# Nanobody variants against an Alcaligenaceae acylphosphatase

The starting design was a 125-residue nanobody that sat mainly against a helix of its target, an acylphosphatase from Alcaligenaceae. All structures and binding effects described here are computed predictions, not experimental findings.

Target sequence: MADCETVEVCVKGRVQGVGFRASALRHAHLYGVKGWVSNAANGSVELVLQGSTDAIDQMVSWLHIGPEQAQVEQVDIQRSYTDKRYDFFDIR

Starting nanobody sequence: EVQLVESGGGVVQPGGSLRLSCAASGFTIDYYMMYWYRQAAGIERELIAAISSRGFAAYVDSVKGRFTISRDNSENTMYLQMNSLRAEDTGLYYCARNDYPTVGGRISLNGSKSWGQGTLVTVSS

Predicted starting complex, target first:
């Protein structure tokens, strides 16, 4: 019931070229989050996070901080009601 | 009207401890992600800790292991326990709320925040 939610996230700031995607992969594995992370053309980092409510909350809390070299200025979150299921967390 | 009021700042020696409080009014903190920021003189305000509505905290490396963010929803108050304080921790400490609640279903896109006025922490001999 609360075991599989999906959210779409946009992280803005100085967030590309700072190891963000690799760090997101590590943290997603740590928290049990599936989905993907990608650099967007506008300089933001986009993610899809799928997992339990607790796993997503842990991941989102980390996303506000990011890796040491990042300067996260904004985290935008939108619920997704997709039927797609992710087996892994991928860098795209 | 949403208001956040920080308290607990003061003068403390290096190695000392302080506990900051952020009392909220005009909303209940239950559904909101909350933050502590600090600002040293001549420097931009920096995020130092965040806590989700469900209590999951994250910290910048410079305060990890020394500071603890927490929330007490029954008192509508957020806290920052600061231990092992250093001179470089001196600054104005602000609490902040994400302006959008963390609810299931539709969540509005926005990084907009509501801010308190700050409480001063001075770490000096």
């Amino acid at each position: 019931m609360a075991d599989c939610e999906t959210v779409e996230v946009c992280v803005k700031g100085r967030v590309q070229g700072v190891g963000f995607r690799a760090s997101a992969l590590r943290h997603a594995h740590l928290y049990g989050v599936k989905g993907w992370v990608s650099n967007a053309a506008n300089g933001s980092v986009e993610l899809v996070l799928q997992g339990s409510t607790d796993a997503i909350d842990q991941m989102v809390s980390w996303l506000h901080i990011g890796p040491e070299q990042a300067q996260v200025e904004q985290v935008d979150i939108q619920r997704s009601y997709t039927d797609k299921r992710y087996d892994f967390f991928d860098i795209r | 009207e949403v208001q956040l009021v920080e308290s607990g700042g003061g003068v403390v020696q290096p190695g000392g401890s302080l506990r900051l409080s952020c009392a909220a009014s005009g909303f209940t903190i239950d559904y909101y992600m909350m933050y502590w920021y600090r600002q040293a003189a001549g420097i931009e305000r920096e995020l130092i800790a965040a806590i989700s509505s469900r209590g999951f905290a994250a910290y910048v490396d410079s305060v990890k292991g020394r500071f603890t963010i927490s929330r007490d929803n029954s008192e509508n108050t957020m806290y920052l326990q600061m231990n092992s304080l250093r001179a470089e921790d001196t600054g104005l400490y602000y609490c902040a709320r994400n302006d959008y609640p963390t609810v299931g279903g539709r969540i509005s896109l926005n990084g907009s925040k509501s801010w308190g006025q700050g409480t001063l922490v001075t770490v000096s001999s």

Residues are numbered sequentially along each chain, not by an antibody scheme. In the binder's CDR2, R54 formed salt bridges with target D54 and D57 and packed against T53. Binder F56 lay over target D54, D57 and Q58, with a backbone hydrogen bond to S61. In CDR1, M33 rested on target S61 and H64, and binder Y35 hydrogen-bonded to that histidine. Framework residues L47 and V60 met target I65, while in CDR3, N110 made a backbone hydrogen bond to target D76 on a nearby strand.

Each mutant was built on the best design so far, the incumbent, and compared with it.

## A to S at position 50

Changing A to S at position 50 made predicted affinity far lower. Binder A50 had only grazed target H64, and the mutant could not be placed reliably on the target. A hydroxyl may be poorly accommodated there, but so light a contact does not explain the size of the loss.

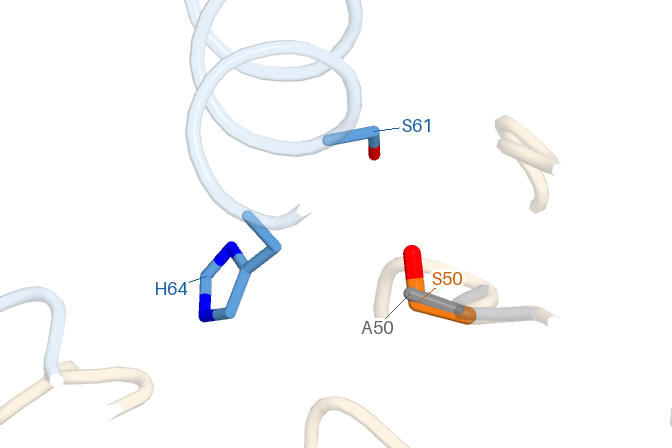
A to S at position 50, laid onto the earlier pose near target S61 and H64, with the old side chain gray, the new one orange and target residues blue. Throughout, dashed lines are the polar contacts of just the one model drawn; the text follows the consensus of the predictions, so the two can differ.

## R to Y at position 54

The mutant with R to Y at position 54 ranked far lower. Binder R54 had paired with target D54 and D57, and no dependable binding arrangement emerged without it. Tyrosine is neutral and presumably could not replace the attraction to these acidic side chains.

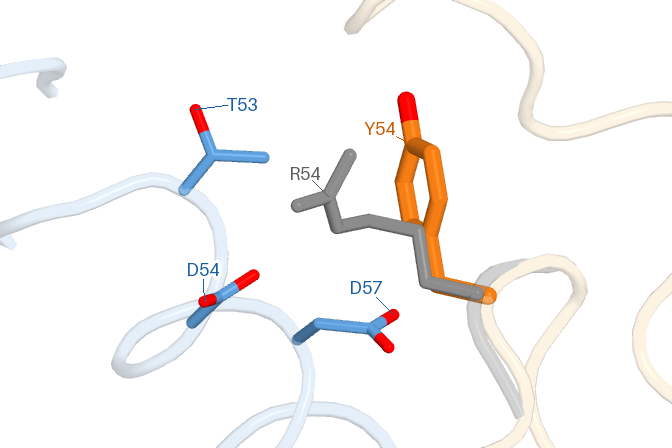
R to Y at position 54, with target T53, D54 and D57.

## Y to M at position 35, R to K at position 54, L to F at position 109

These changes were predicted to diminish binding sharply, and the mutant's placement was uncertain. Methionine lacks the hydroxyl and ring that binder Y35 offered target H64. Lysine kept the charge of binder R54 but not its broad hydrogen-bonding group, while binder L109 had merely brushed target D76. No single change could be blamed.

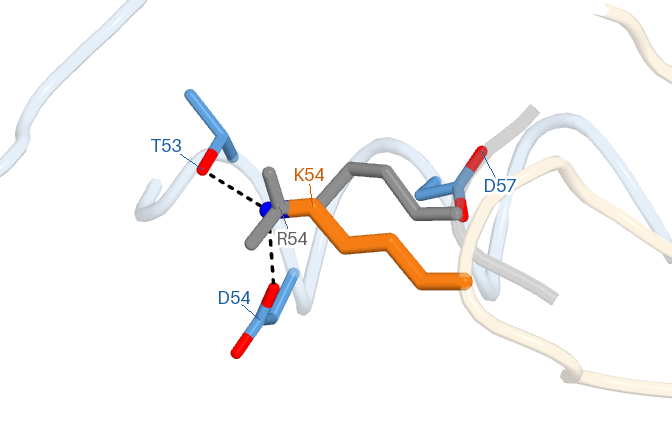
R to K at position 54, with target T53, D54 and D57.

## G to D at position 105

With G to D at position 105, predicted affinity was higher, and this mutant became the incumbent. In CDR3, G105 had made only glancing contact with target R79 and Y81. The aspartate packed against Y81, a target loop residue, and hydrogen-bonded to it. A short polar side chain probably gave CDR3 an anchor that glycine could not supply.

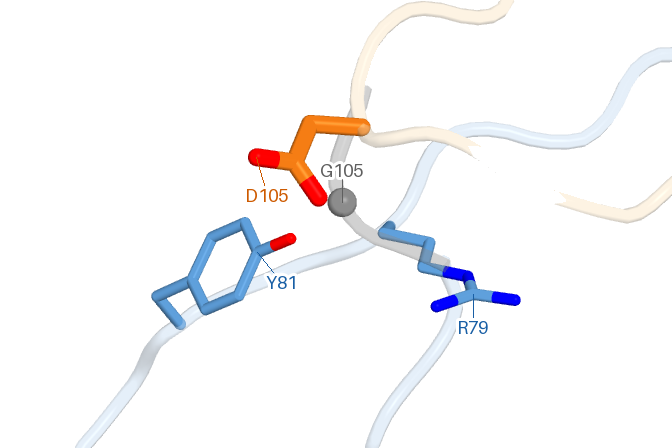
G to D at position 105, with target R79 and Y81.

## R to Y at position 54, I to S at position 107, G to L at position 111

This mutant ranked far below the incumbent and gave no trustworthy complex. It included the replacement of binder R54 that had already done badly alone. In CDR3, serine shortened the side chain that had packed against target I77, and leucine added bulk where G111 had skimmed target Q74 and D76. Whether these added to the loss was unclear.

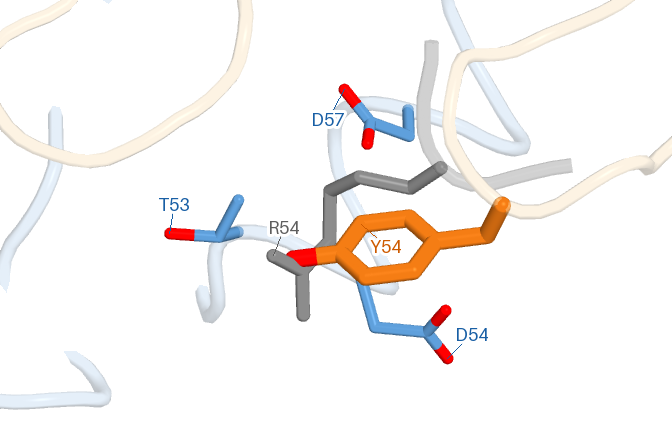
R to Y at position 54, beside target T53, D54 and D57.

## S to N at position 52, S to L at position 53, G to N at position 104

Predicted affinity was much lower for this combination. Binder N52 hydrogen-bonded to target D57, where serine had only packed, but binder L53 and N104 had no lasting target contact. Elsewhere, binder A58 gained packing against target W62, binder L47 left target H64, and binder R54 lost both target T53 and its salt bridge to D54. Disturbing that arginine may have outweighed the gains.

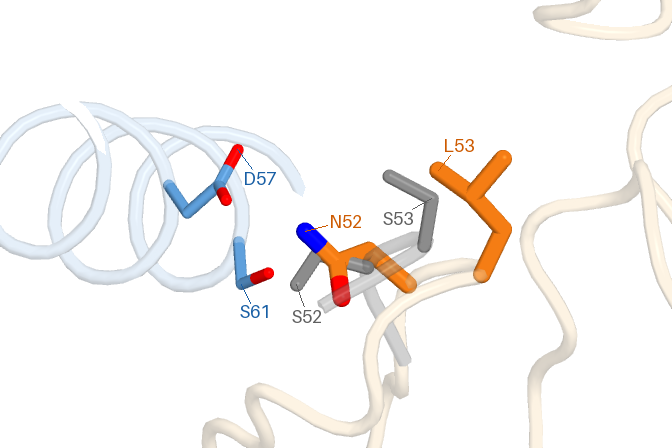
S to N at position 52 and S to L at position 53, with target D57 and S61.

## F to Y at position 56, A to T at position 58, G to R at position 104

Together these changes were predicted to diminish binding greatly. Binder F56 and A58 had lain against the target helix, both reaching S61, and binder G104 had lightly touched target R79. Larger side chains might have crowded the helix, or the new arginine might have repelled target R79, but no reliable structure was available to check either idea.

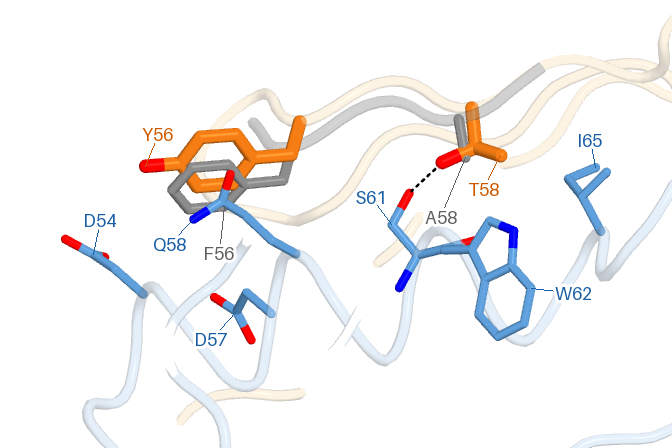
F to Y at position 56 and A to T at position 58, with target D54, D57, Q58, S61, W62 and I65.

## Y to T at position 35, T to W at position 102, N to A at position 110

The mutant ranked far lower, and its position on the target was unresolved. Threonine was probably too short to reach target H64 as binder Y35 had. Binder T102 had made no stable contact, though tryptophan would demand much more room. Binder N110 had a backbone hydrogen bond to target Q74 in the incumbent, which alanine need not have prevented.

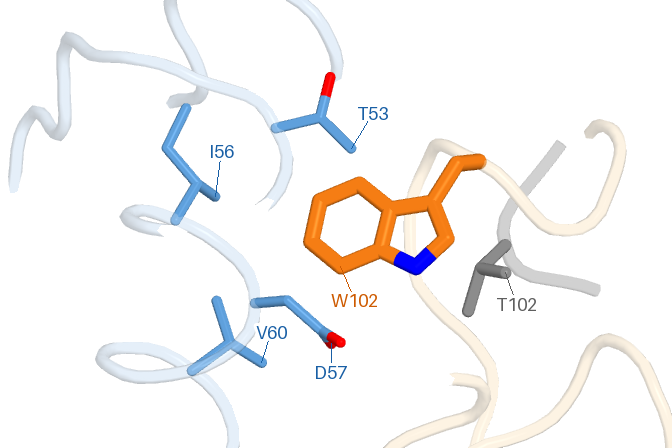
T to W at position 102, with target T53, I56, D57 and V60.

## M to Y at position 33, R to N at position 54, A to Y at position 57

Far lower predicted affinity followed these changes, with no convincing fit to the target. Asparagine removed the charge facing target D54 and D57. Rigid rings replaced the flexible binder M33, which had lain on target S61 and H64, and the small binder A57, which had grazed target S61. Lost attraction and crowding were both plausible causes.

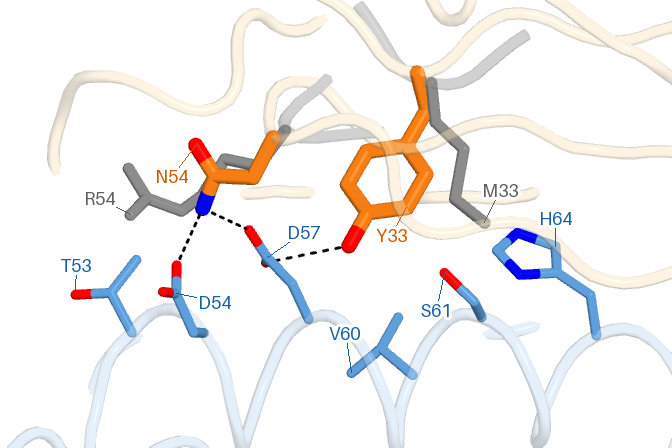
M to Y at position 33 and R to N at position 54, with target T53, D54, D57, V60, S61 and H64.

## F to L at position 56, G to E at position 104, L to K at position 109

This set ranked much lower and could not be positioned with confidence. Leucine removed the flat ring that had covered target D54, D57 and Q58. The other changes put charges at binder sites that had only skimmed target R79 (position 104) and target D76 and I77 (position 109). Their effects could not be separated.

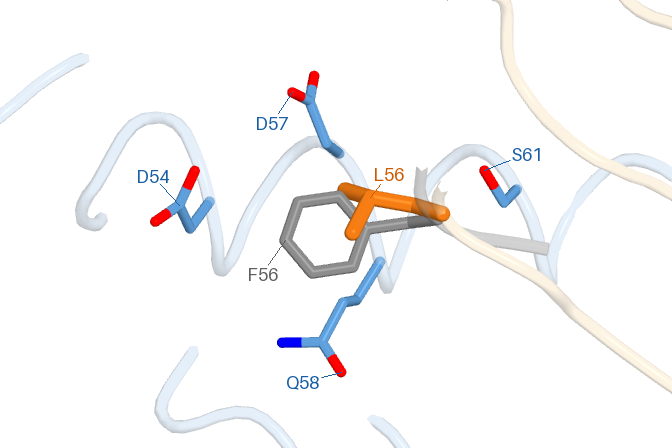
F to L at position 56, with target D54, D57, Q58 and S61.

## I to R at position 107, L to Y at position 109, N to G at position 110

These CDR3 changes were predicted to boost binding greatly and were carried forward alongside D105. Binder R107 kept the packing against target I77 and added a backbone-to-backbone hydrogen bond with it. Where leucine had hardly made contact, binder Y109 packed against target H64, V75 and I77 and paired its backbone with V75. Binder G110 gave up the hydrogen bond to target Q74.

Elsewhere, binder S52, A57 and D105 gained contacts with target D57, Q58 and R79, respectively. Binder L47 lost target H64, and binder R54 lost its salt bridge to target D57. The gain probably came from CDR3 pairing along the target strand while a ring reached across to the helix, although the credit belonged to the set.

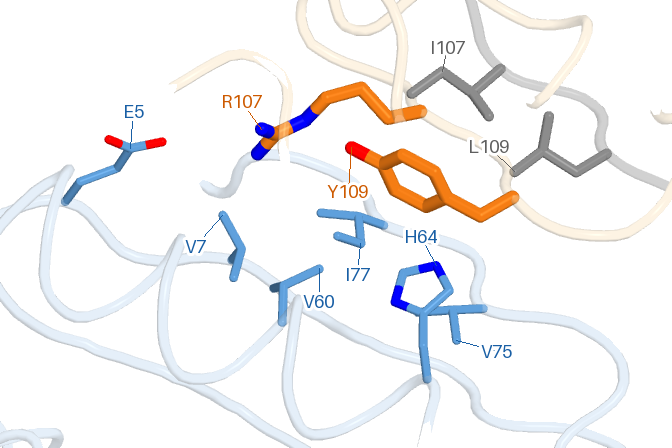
L to Y at position 109 and I to R at position 107, with the old binder laid onto the new pose near target E5, V7, V60, H64, V75 and I77.

## A to Y at position 57, D to V at position 105, Y to F at position 109

Predicted affinity fell far below the incumbent's, and the binder shifted on the target. Its position 57 lost the backbone hydrogen bond to target Q58, and V105 lost target Y81 and only brushed R79. Binder F109 packed against target D76 instead of H64, V75 and I77. Backbone pairing with target V75, I77 and R79 disappeared, suggesting that CDR3 had slipped along or off the strand.

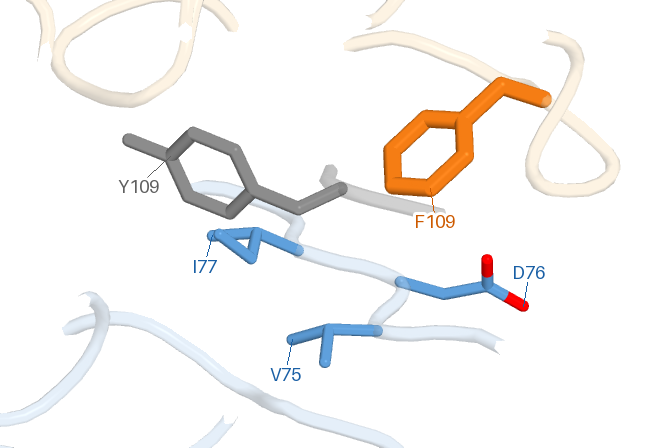
Y to F at position 109, with the old binder laid onto the new pose near target V75, D76 and I77.

## F to N at position 56, S to R at position 108, G to T at position 111

This mutant ranked higher and became the incumbent. Binder N56 hydrogen-bonded to target D54 and D57, where phenylalanine had only packed, and kept the contacts with Q58 and S61. Binder T111 settled against target Q74, and binder R54 gained packing against target D54. In exchange, binder R108 lost serine's hydrogen bonds to target Q74 and D76, and binder A57 lost its bond to target Q58. An amide may suit the acidic patch better than a ring, but that change was not tested alone.

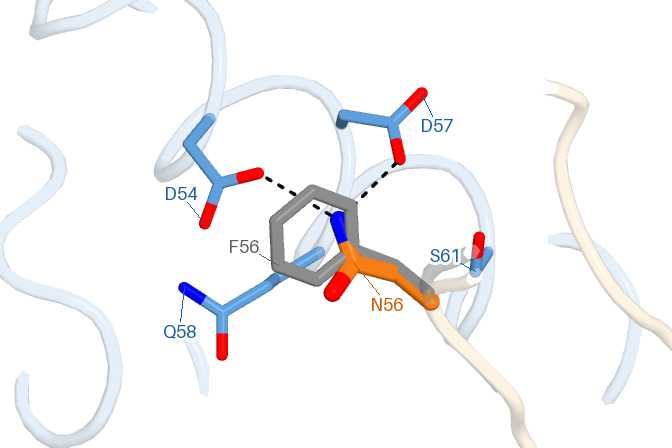
F to N at position 56, with target D54, D57, Q58 and S61.

## Y to V at position 109

Changing Y to V at position 109 was predicted to diminish binding severely. Valine still touched target H64 but lost the packing against V75 and I77 and the backbone pairing with V75. The incumbent's salt bridge from binder R107 to target E5 also disappeared, as did the contact of binder V60 with target I65. Valine appeared too short to span helix and strand.

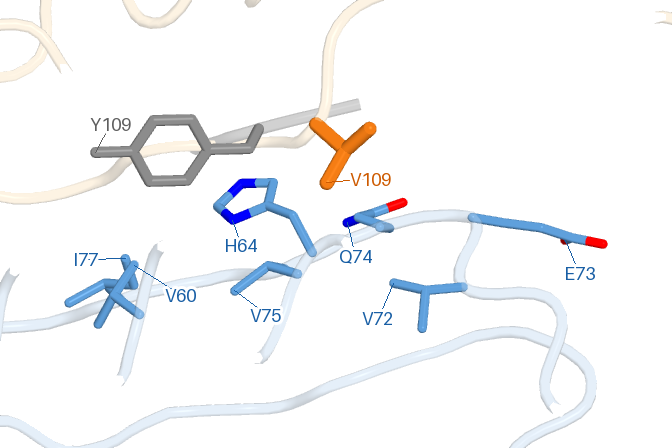
Y to V at position 109, with target V60, H64, V72, E73, Q74, V75 and I77.

## G to S at position 110

G to S at position 110 gave lower predicted affinity. Both residues only grazed target E73 and Q74. Binder T111 lost its packing against target Q74, although binder R108 gained a salt bridge to target D76 and binder Y109 reached target V60. These mixed shifts did not explain the result; glycine may simply have allowed a better backbone shape.

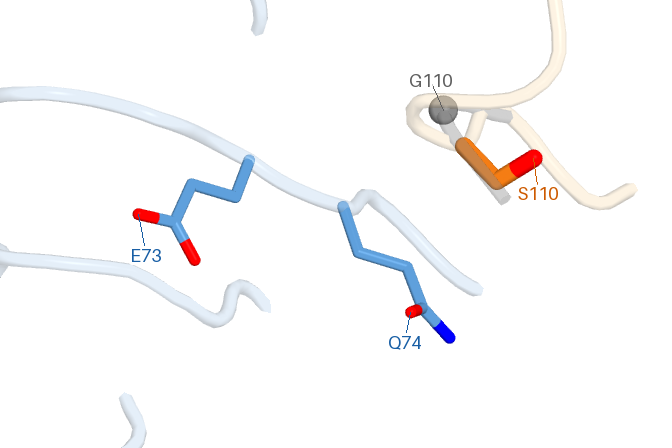
G to S at position 110, with target E73 and Q74.

## N to S at position 56, R to Y at position 107, Y to R at position 109

The mutant ranked far lower and had no well-defined placement. Serine shortened the side chain that had bonded to target D54 and D57, tyrosine removed the charge paired with target E5, and arginine put a charge where binder Y109 had met hydrophobic target V75 and I77. Any of these could have contributed.

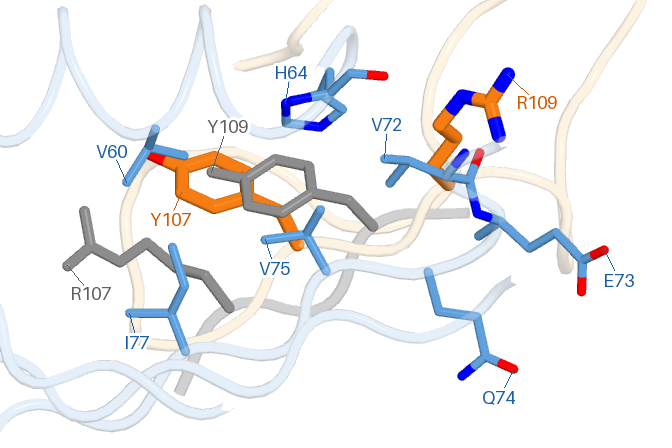
R to Y at position 107 and Y to R at position 109, laid onto the earlier pose near target V60, H64, V72, E73, Q74, V75 and I77.

## The best design and what the predictions favor

The best design carried N56, D105, R107, R108, Y109, G110 and T111 in place of the starting residues. It ranked far higher than the start, and its interface was predicted with confidence.

Final nanobody sequence: EVQLVESGGGVVQPGGSLRLSCAASGFTIDYYMMYWYRQAAGIERELIAAISSRGNAAYVDSVKGRFTISRDNSENTMYLQMNSLRAEDTGLYYCARNDYPTVGDRRRYGTSKSWGQGTLVTVSS

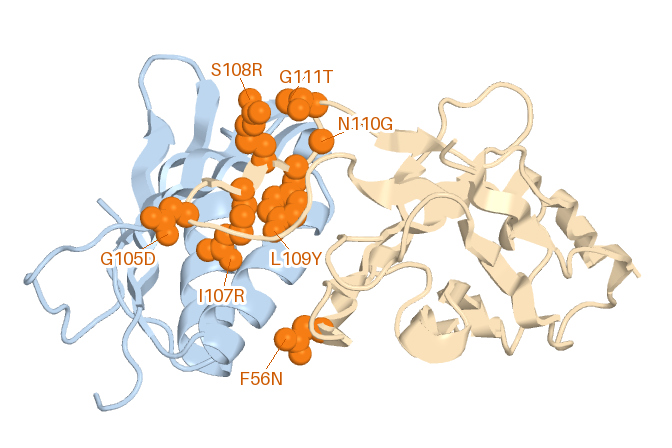
The final complex, with the target pale blue, the binder pale orange and side chains that differ from the start as orange spheres.

The predictions favor a binder that holds both the target helix and the neighboring strand. At the acidic end of the helix, target D54 and D57 are best met by arginine at binder position 54 and small hydrogen-bond donors such as S52 and N56. Farther along, they favor keeping binder M33, Y35, L47 and a small A50 around target H64, although only position 50 was tested alone.

Along the strand, they favor CDR3 backbone pairing with target V75, I77 and R79. The clearest side-chain preferences are a short polar aspartate at binder position 105 for target Y81, a large aromatic tyrosine at 109 between helix and strand, and glycine at 110. Arginine at 107, facing target E5, has support only in combination. The predictions argue against replacing binder R54, adding a hydroxyl at 50 or 110, or shrinking Y109, and more tentatively against extra bulk at binder positions 57 and 58.